# A nanobody on the basic face of a DUF6883 domain

The surface this nanobody covers is rich in lysine and arginine, and combines short helices, loops and several strands. It belongs to a DUF6883 domain-containing protein from Chloroflexota.

Target: MRIIGEVVIPPDKLSRYLLVWRPKSDKSQFLAQAGFTTQNTTDLDRALRRLVIENDAIPDRRDEYGQFVQIEGLLTGPSATLHVVIVWIRPANDARFRFVTLKPAR

Starting nanobody: QVQLVESGGGLVQPGGSLRLSCAASRSLRGVLYVGWYRQAPGKERESVASHEIGEEPEYADSVKGRFTISRDNAKNTVYLQMNSLKPEDTAVYYCTTLGYLESPLSWGQGTQVTVSS

Folding the sequences together gives this model.
């Protein structure tokens, strides 16, 4: 299916989770390969939103928090493109999909 | 925000075992990521174990085979089973979580583990 309408991407998930280095389960070094850093979080926000527009969402599990979907596609940054899977949730009480996390596609 | 309280630390002899607990203020089913970190005096905080939903648990090389992270959703608790403890495992241990809906990581207050004769 295609996600239609506005999605929610909490700014703190970009600036305080994805782009901050962690010794385990780190996303920041992967994202830095495409030029995403804490200095250009709006570039990452824009790239995530474009990926939603350009790709189909595949339904995943549903639980008490909502309906999960995955979007696999190309995340284009300032210096390179990454192949990713983006995880989104539509909460039970909201029509908008909310960004959960991303991971490298396999 | 998820509130976290660590417990189960203490004084133990080398080769001993402890199980740390991290009680969460809300359902762990809403938690994307759980982790255990430690900080010894004068050292930087380091990751010990972590588990992101949909992935295998990950461990620091220094603890692989000795430590196991787990969760109990019914009790809203994250565990760290620590076996074959060594003096170099002496540190304050912290639990962290990241929720599906919440943005920032949550941290507990820490629990002291001391391994000495």
């Amino acid at each position: 299916m295609r996600i239609i309408g506005e999605v929610v991407i909490p700014p703190d998930k970009l600036s305080r989770y994805l782009l901050v280095w962690r010794p385990k389960s780190d996303k920041s070094q992967f994202l830095a390969q495409a030029g995403f850093t804490t200095q250009n979080t709006t570039d990452l926000d824009r790239a995530l939103r474009r990926l939603v527009i350009e790709n189909d969402a595949i339904p995943d599990r549903r639980d008490e928090y909502g309906q999960f979907v995955q979007i696999e596609g190309l995340l284009t940054g300032p210096s390179a493109t990454l192949h990713v899977v983006i995880v989104w949730i539509r909460p039970a009480n909201d029509a908008r999909f909310r960004f959960v996390t991303l991971k490298p596609a396999r | 925000q998820v509130q976290l309280v660590e417990s189960g630390g203490g004084l133990v002899q080398p080769g001993g075992s402890l199980r740390l607990s991290c009680a969460a203020s809300r359902s762990l089913r809403g938690v994307l990521y759980v982790g255990w970190y430690r900080q010894a005096p004068g050292k930087e905080r380091e990751s010990v174990a972590s588990h992101e939903i949909g992935e295998e648990p990950e461990y620091a090389d220094s603890v692989k085979g000795r430590f196991t992270i787990s969760r109990d959703n019914a009790k809203n608790t994250v565990y760290l089973q620590m076996n074959s403890l060594k003096p170099e495992d002496t540190a304050v241990y912290y639990c962290t979580t990241l929720g599906y809906l919440e943005s920032p990581l949550s941290w507990g207050q820490g629990t002291q583990v001391t391994v000495s004769s």

Numbering runs sequentially along each chain, with no antibody scheme. All structures and binding effects here are computed, not measured. Each design modifies the current lead, the best so far, and every replacement is in the binder.

## CDR2 and the middle of CDR3

Consider E52→S in CDR2. Does it raise, lower, or preserve binding?

Result: The prediction is that it lowers it. E52 forms a salt bridge with target K27, and the variant has no reliable pose. Short, uncharged serine probably cannot replace that pairing.

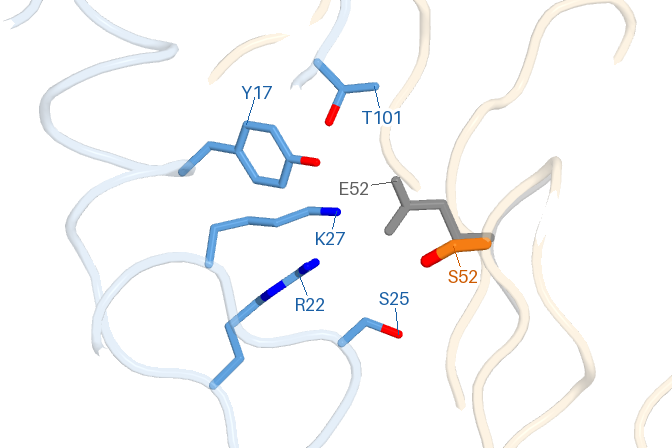
E52→S overlaid on the earlier pose near target K27, with the old side chain gray, the new one orange and target residues blue. These views use one predicted model apiece and draw its polar contacts as dashes; the text follows the consensus of the predictions, so the two can differ.

Is L101→E in CDR3 likely to be harmful?

Result: Yes, likely harmful in the model. L101 hydrogen-bonds through its backbone to target R98, but with glutamate no dependable pose emerges. A charge may sit badly beside the target's nonpolar I89 and P91.

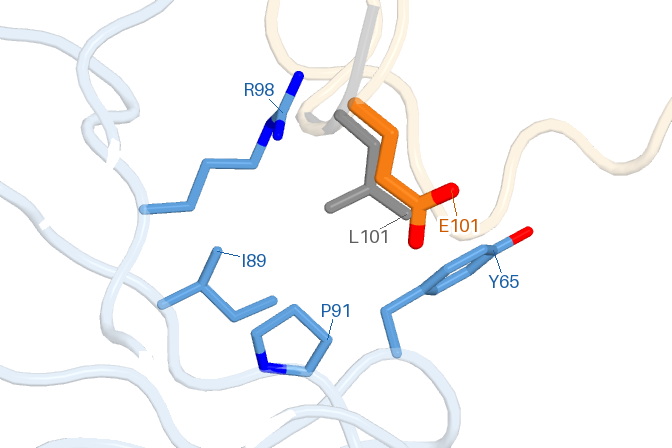
L101→E overlaid on the earlier pose near target I89, P91 and R98.

Is the variant with Y100→H and L101→F a weaker or stronger partner?

Result: Weaker, the model suggests. Binder Y100 hydrogen-bonds to target R61 and, through its backbone, K13, while resting on target F68 and V100. The variant's placement is uncertain, and neither replacement can be blamed alone.

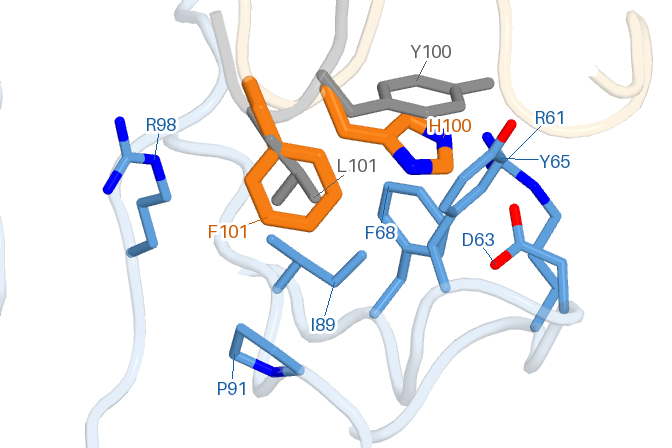
Y100→H and L101→F near target R61, F68 and I89.

## The target's P23–S25 loop and nearby helix

Consider E58→Y in CDR2. What happens to binding?

Result: Predicted binding rises, and this design becomes the current lead. E58 hydrogen-bonds to the backbone of target S25, whereas tyrosine lies against target P23 and K24. Its ring plausibly suits proline and the hydrocarbon stem of lysine. The gain comes even though binder E55 loses its salt bridge to target K103.

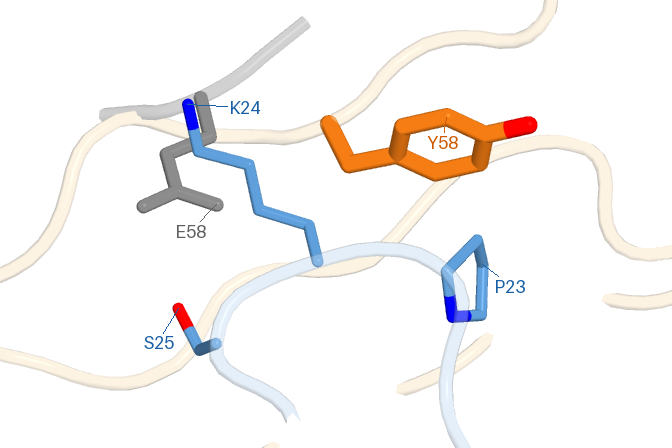
E58→Y beside target P23, K24 and S25.

Are Y58→E and S103→D together likely to hurt?

Result: Yes, they are predicted to. Glutamate regains hydrogen bonds to target S25 but leaves P23. In CDR3, where S103 only grazes the target, aspartate meets target P10 and forms a salt bridge with R98. That bridge apparently cannot offset losing the ring, though aspartate's own effect is not isolated.

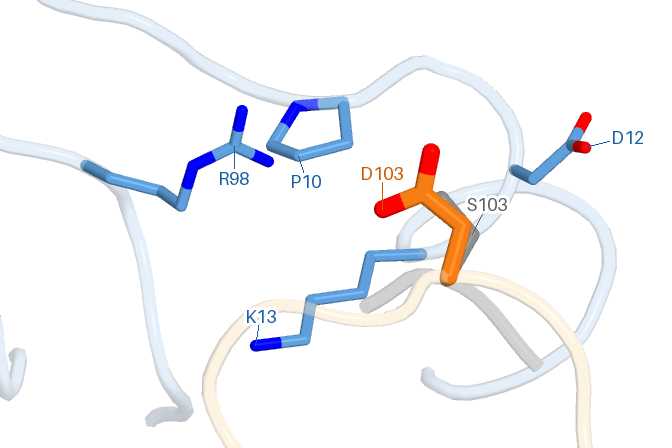
S103→D near target P10, K13 and R98.

Is the P104→G variant a weaker or stronger partner?

Result: Apparently neither, as modelled, so the lead stays. Proline's contact with target D12 disappears, while binder S103 gains a backbone hydrogen bond with target K13. The two may roughly cancel.

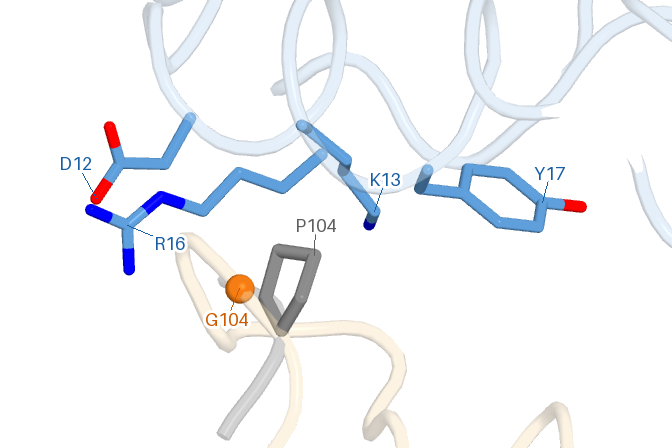
P104→G near target D12, K13 and R16.

## CDR1 and the target's E64–Y65 loop

Consider R29→Y. Does it raise, lower, or preserve binding?

Result: It lowers computed binding. Both side chains touch target Y65, but only arginine forms a salt bridge with E64. This acidic spot seems to favor a positive partner.

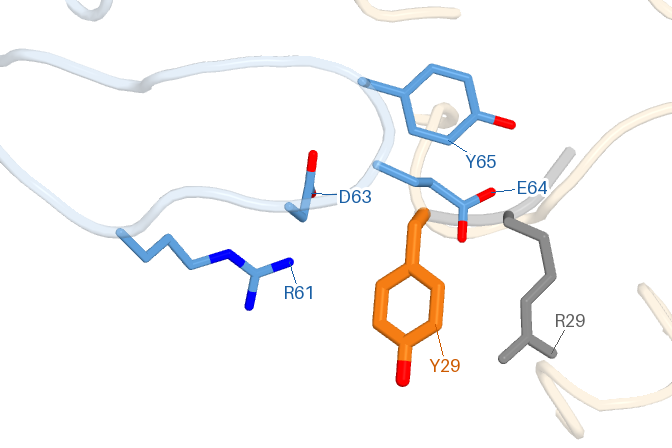
R29→Y near target E64 and Y65, with the old binder overlaid on the new pose.

Is G30→W likely to be harmful?

Result: Yes, the predicted harm is large. G30 just brushes target Y65, and the tryptophan variant cannot be placed with confidence. There may be no room for the ring, or the loop may need glycine's flexibility.

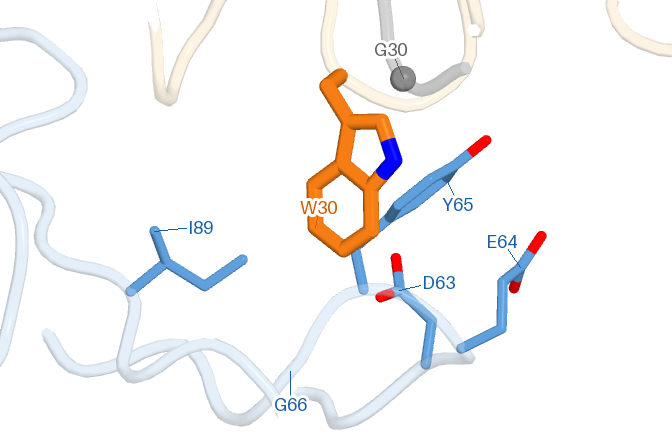
G30→W overlaid on the earlier pose near target E64 and Y65.

## Around target K27 and the end of CDR3

Is the E55→Y variant in CDR2 a weaker or stronger partner?

Result: Stronger, by prediction, and it becomes the current lead. E55 hardly reaches target S25, whereas tyrosine settles against it and hydrogen-bonds to K27. Binder E52 also gains contact with target Y17. A long ring with a polar tip seems to span this gap well.

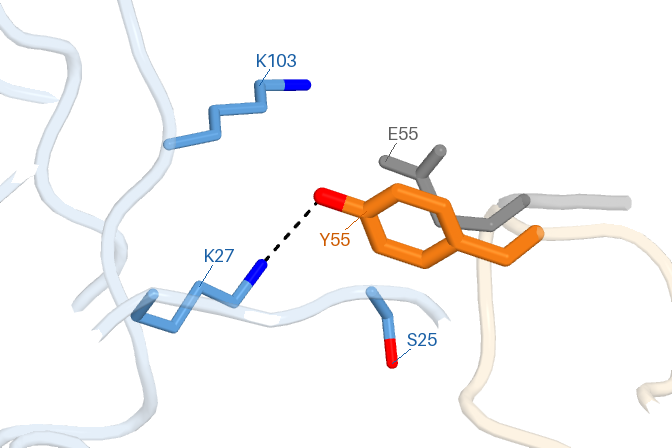
E55→Y near target S25 and K27.

Consider P104→G with L105→F. What happens to binding?

Result: Modelled binding rises, and both replacements are carried forward. Glycine gives up contacts with target D12 and R16. Where L105 only skims target R16, phenylalanine rests on Y17 and R22, good partners for an aromatic ring. Binder S103 gains contact with target P10 and hydrogen bonds to K13 and R98. Since glycine alone was neutral in an earlier lead, phenylalanine probably supplies the benefit, perhaps helped by a more flexible loop.

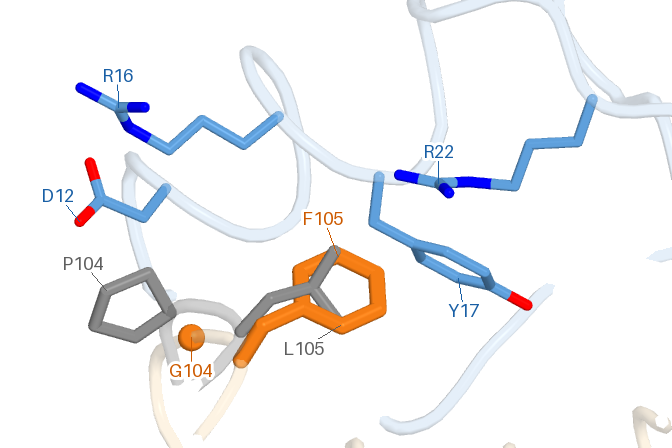
P104→G and L105→F near target R16, Y17 and R22.

Are E102→N and S103→Y together likely to hurt?

Result: Yes, severely, according to the model. Tyrosine keeps serine's contact with target P10 but loses both hydrogen bonds. Position 102 has little contact either way, though asparagine removes a negative charge near target K13 and R98. Either replacement could contribute.

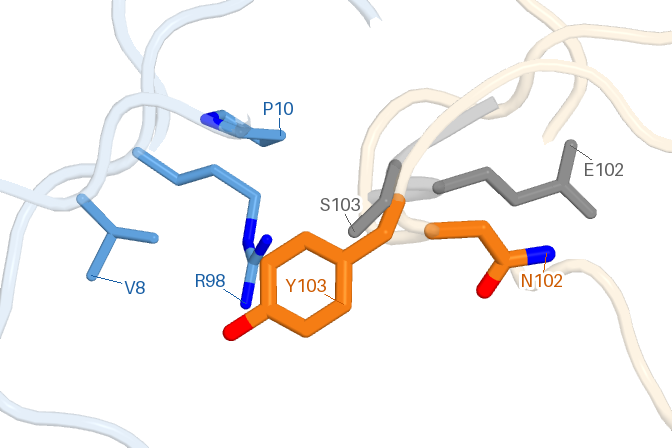
S103→Y and E102→N near target P10 and R98.

Is the Y55→Q variant a weaker or stronger partner?

Result: Much weaker, the prediction indicates. Glutamine scarcely meets target S25 and misses K27, and binder E52 loses contacts with target Y17 and S25 while gaining a salt bridge to R22. As with glutamate here, polarity seems a poor substitute for the ring.

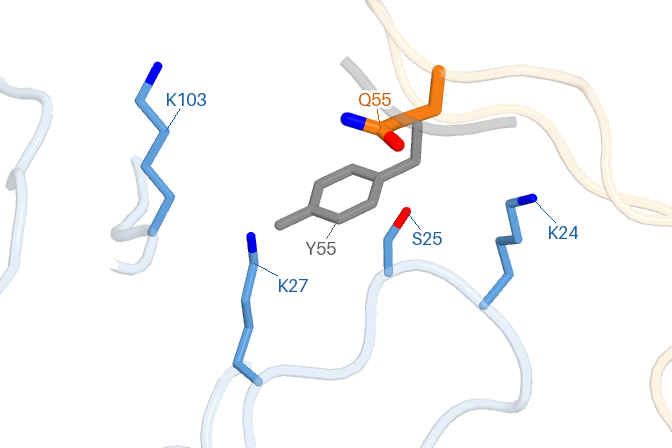
Y55→Q near target S25 and K27.

## The target's strands and the Y17–R22 patch

Consider L101→P. Does it raise, lower, or preserve binding?

Result: It sharply lowers predicted binding, and no trustworthy pose remains. In the current lead, leucine lies against target I89 and P91 and keeps its backbone hydrogen bond to R98. Proline lacks an amide hydrogen and restricts the backbone, which could disrupt both interactions.

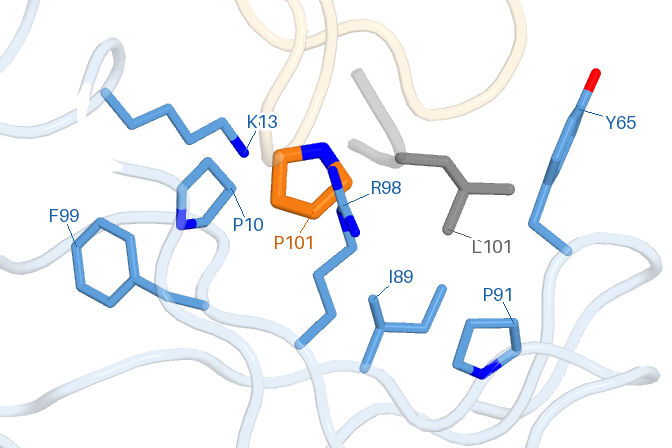
L101→P overlaid on the earlier pose near target I89, P91 and R98.

Is Y33→V in CDR1 likely to be harmful?

Result: No, likely neutral in the model, and the lead is unchanged. Tyrosine only grazes target R22, and valine is similarly marginal beside Y17 and R22. This position seems to contribute little.

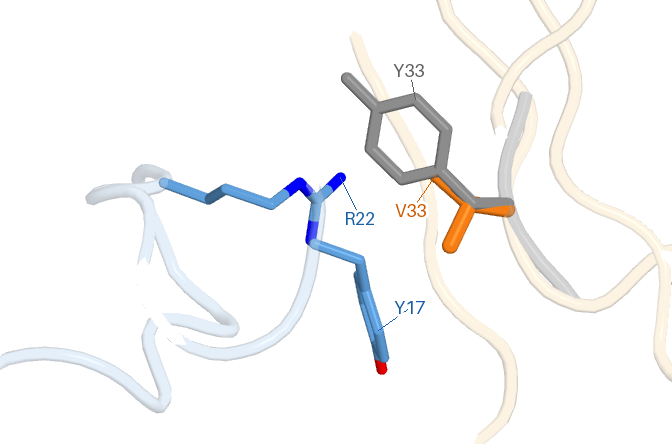
Y33→V near target Y17 and R22.

Is the variant with Y58→H and Y100→P a weaker or stronger partner?

Result: Far weaker, as computed. Histidine keeps the contacts with target P23 and K24. Proline retains those with target K13, F68 and V100 and adds Y65, but loses the hydrogen bond to R61. Binder Y55 also loses its bond to target K27. Proline is the likelier cause, though it is not tested alone.

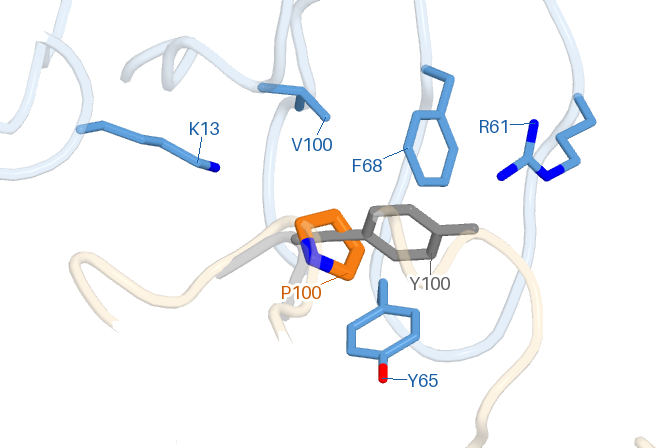
Y100→P near target R61, F68 and V100.

Consider Y55→L with Y100→P. What happens to binding?

Result: Predicted binding falls steeply. Leucine touches target S25 but cannot hydrogen-bond to K27, and proline again loses target R61. Binder L32 and E52 also part from target Y17. Two large losses sharing Y100→P cast suspicion on it, without clearing the accompanying replacements.

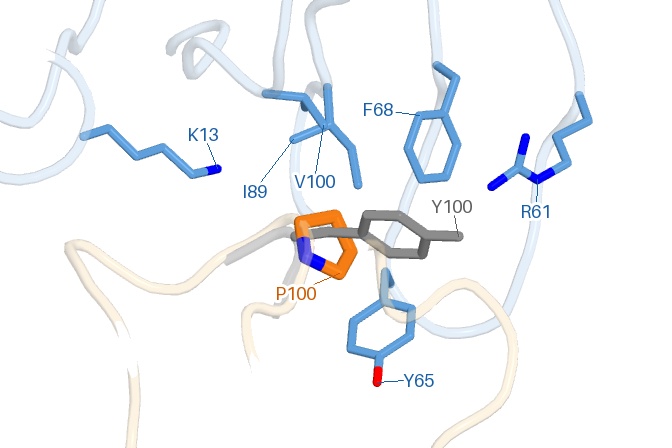
Y100→P near target R61, Y65 and F68.

Is L101→I likely to be harmful?

Result: No, it is predicted to be neutral, so the lead stays. Isoleucine, similar in size and equally nonpolar, keeps the contacts with target I89, P91 and R98. Binder G99 gains a backbone hydrogen bond to target K13, while Y55 loses its bond to target K27, suggesting that this bond alone is not decisive.

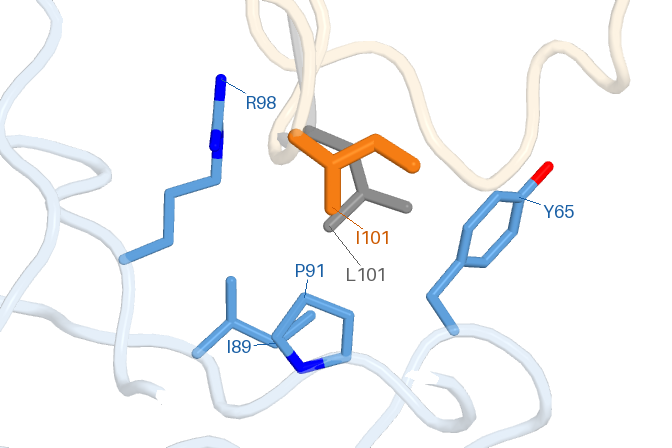
L101→I near target I89, P91 and R98.

## The whole interface

The best design carries E55→Y, E58→Y, P104→G and L105→F. It is predicted to bind far better than the starting nanobody, with a confidently modelled interface.

Final nanobody: QVQLVESGGGLVQPGGSLRLSCAASRSLRGVLYVGWYRQAPGKERESVASHEIGYEPYYADSVKGRFTISRDNAKNTVYLQMNSLKPEDTAVYYCTTLGYLESGFSWGQGTQVTVSS

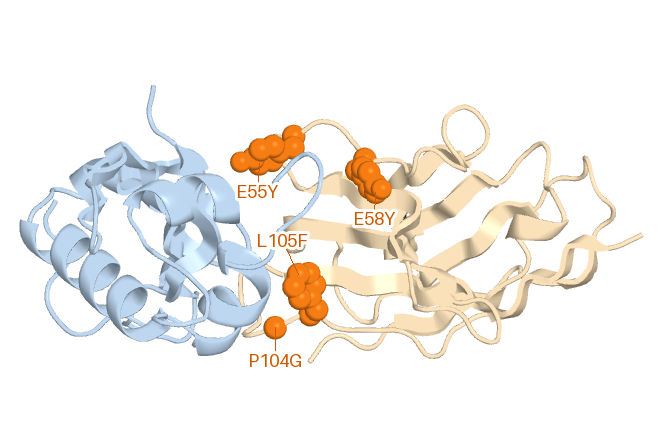
The final complex, with the target pale blue, the binder pale orange and side chains that differ from the start as orange spheres.

What does this target want? Despite its positive charge, the predictions favor aromatic rings at several binder positions: Y55 against target S25 and K27, Y58 against P23 and K24, and F105 against Y17 and R22. They favor charge where it has a specific partner, with binder E52 facing target K27 and binder R29 facing target E64.

In CDR3, they favor keeping Y100 for target R61, F68 and V100, and leucine or isoleucine at 101 for target I89 and P91. Small, polar S103 appears to suit target K13 and R98. Binder positions 33 and 104 tolerate the smaller residues tried.

The predictions argue against tryptophan at binder position 30, glutamate or proline at 101, and giving up the rings at 55 and 58. With less certainty, because they appear only in paired replacements, proline at 100 and tyrosine at 103 are also best avoided.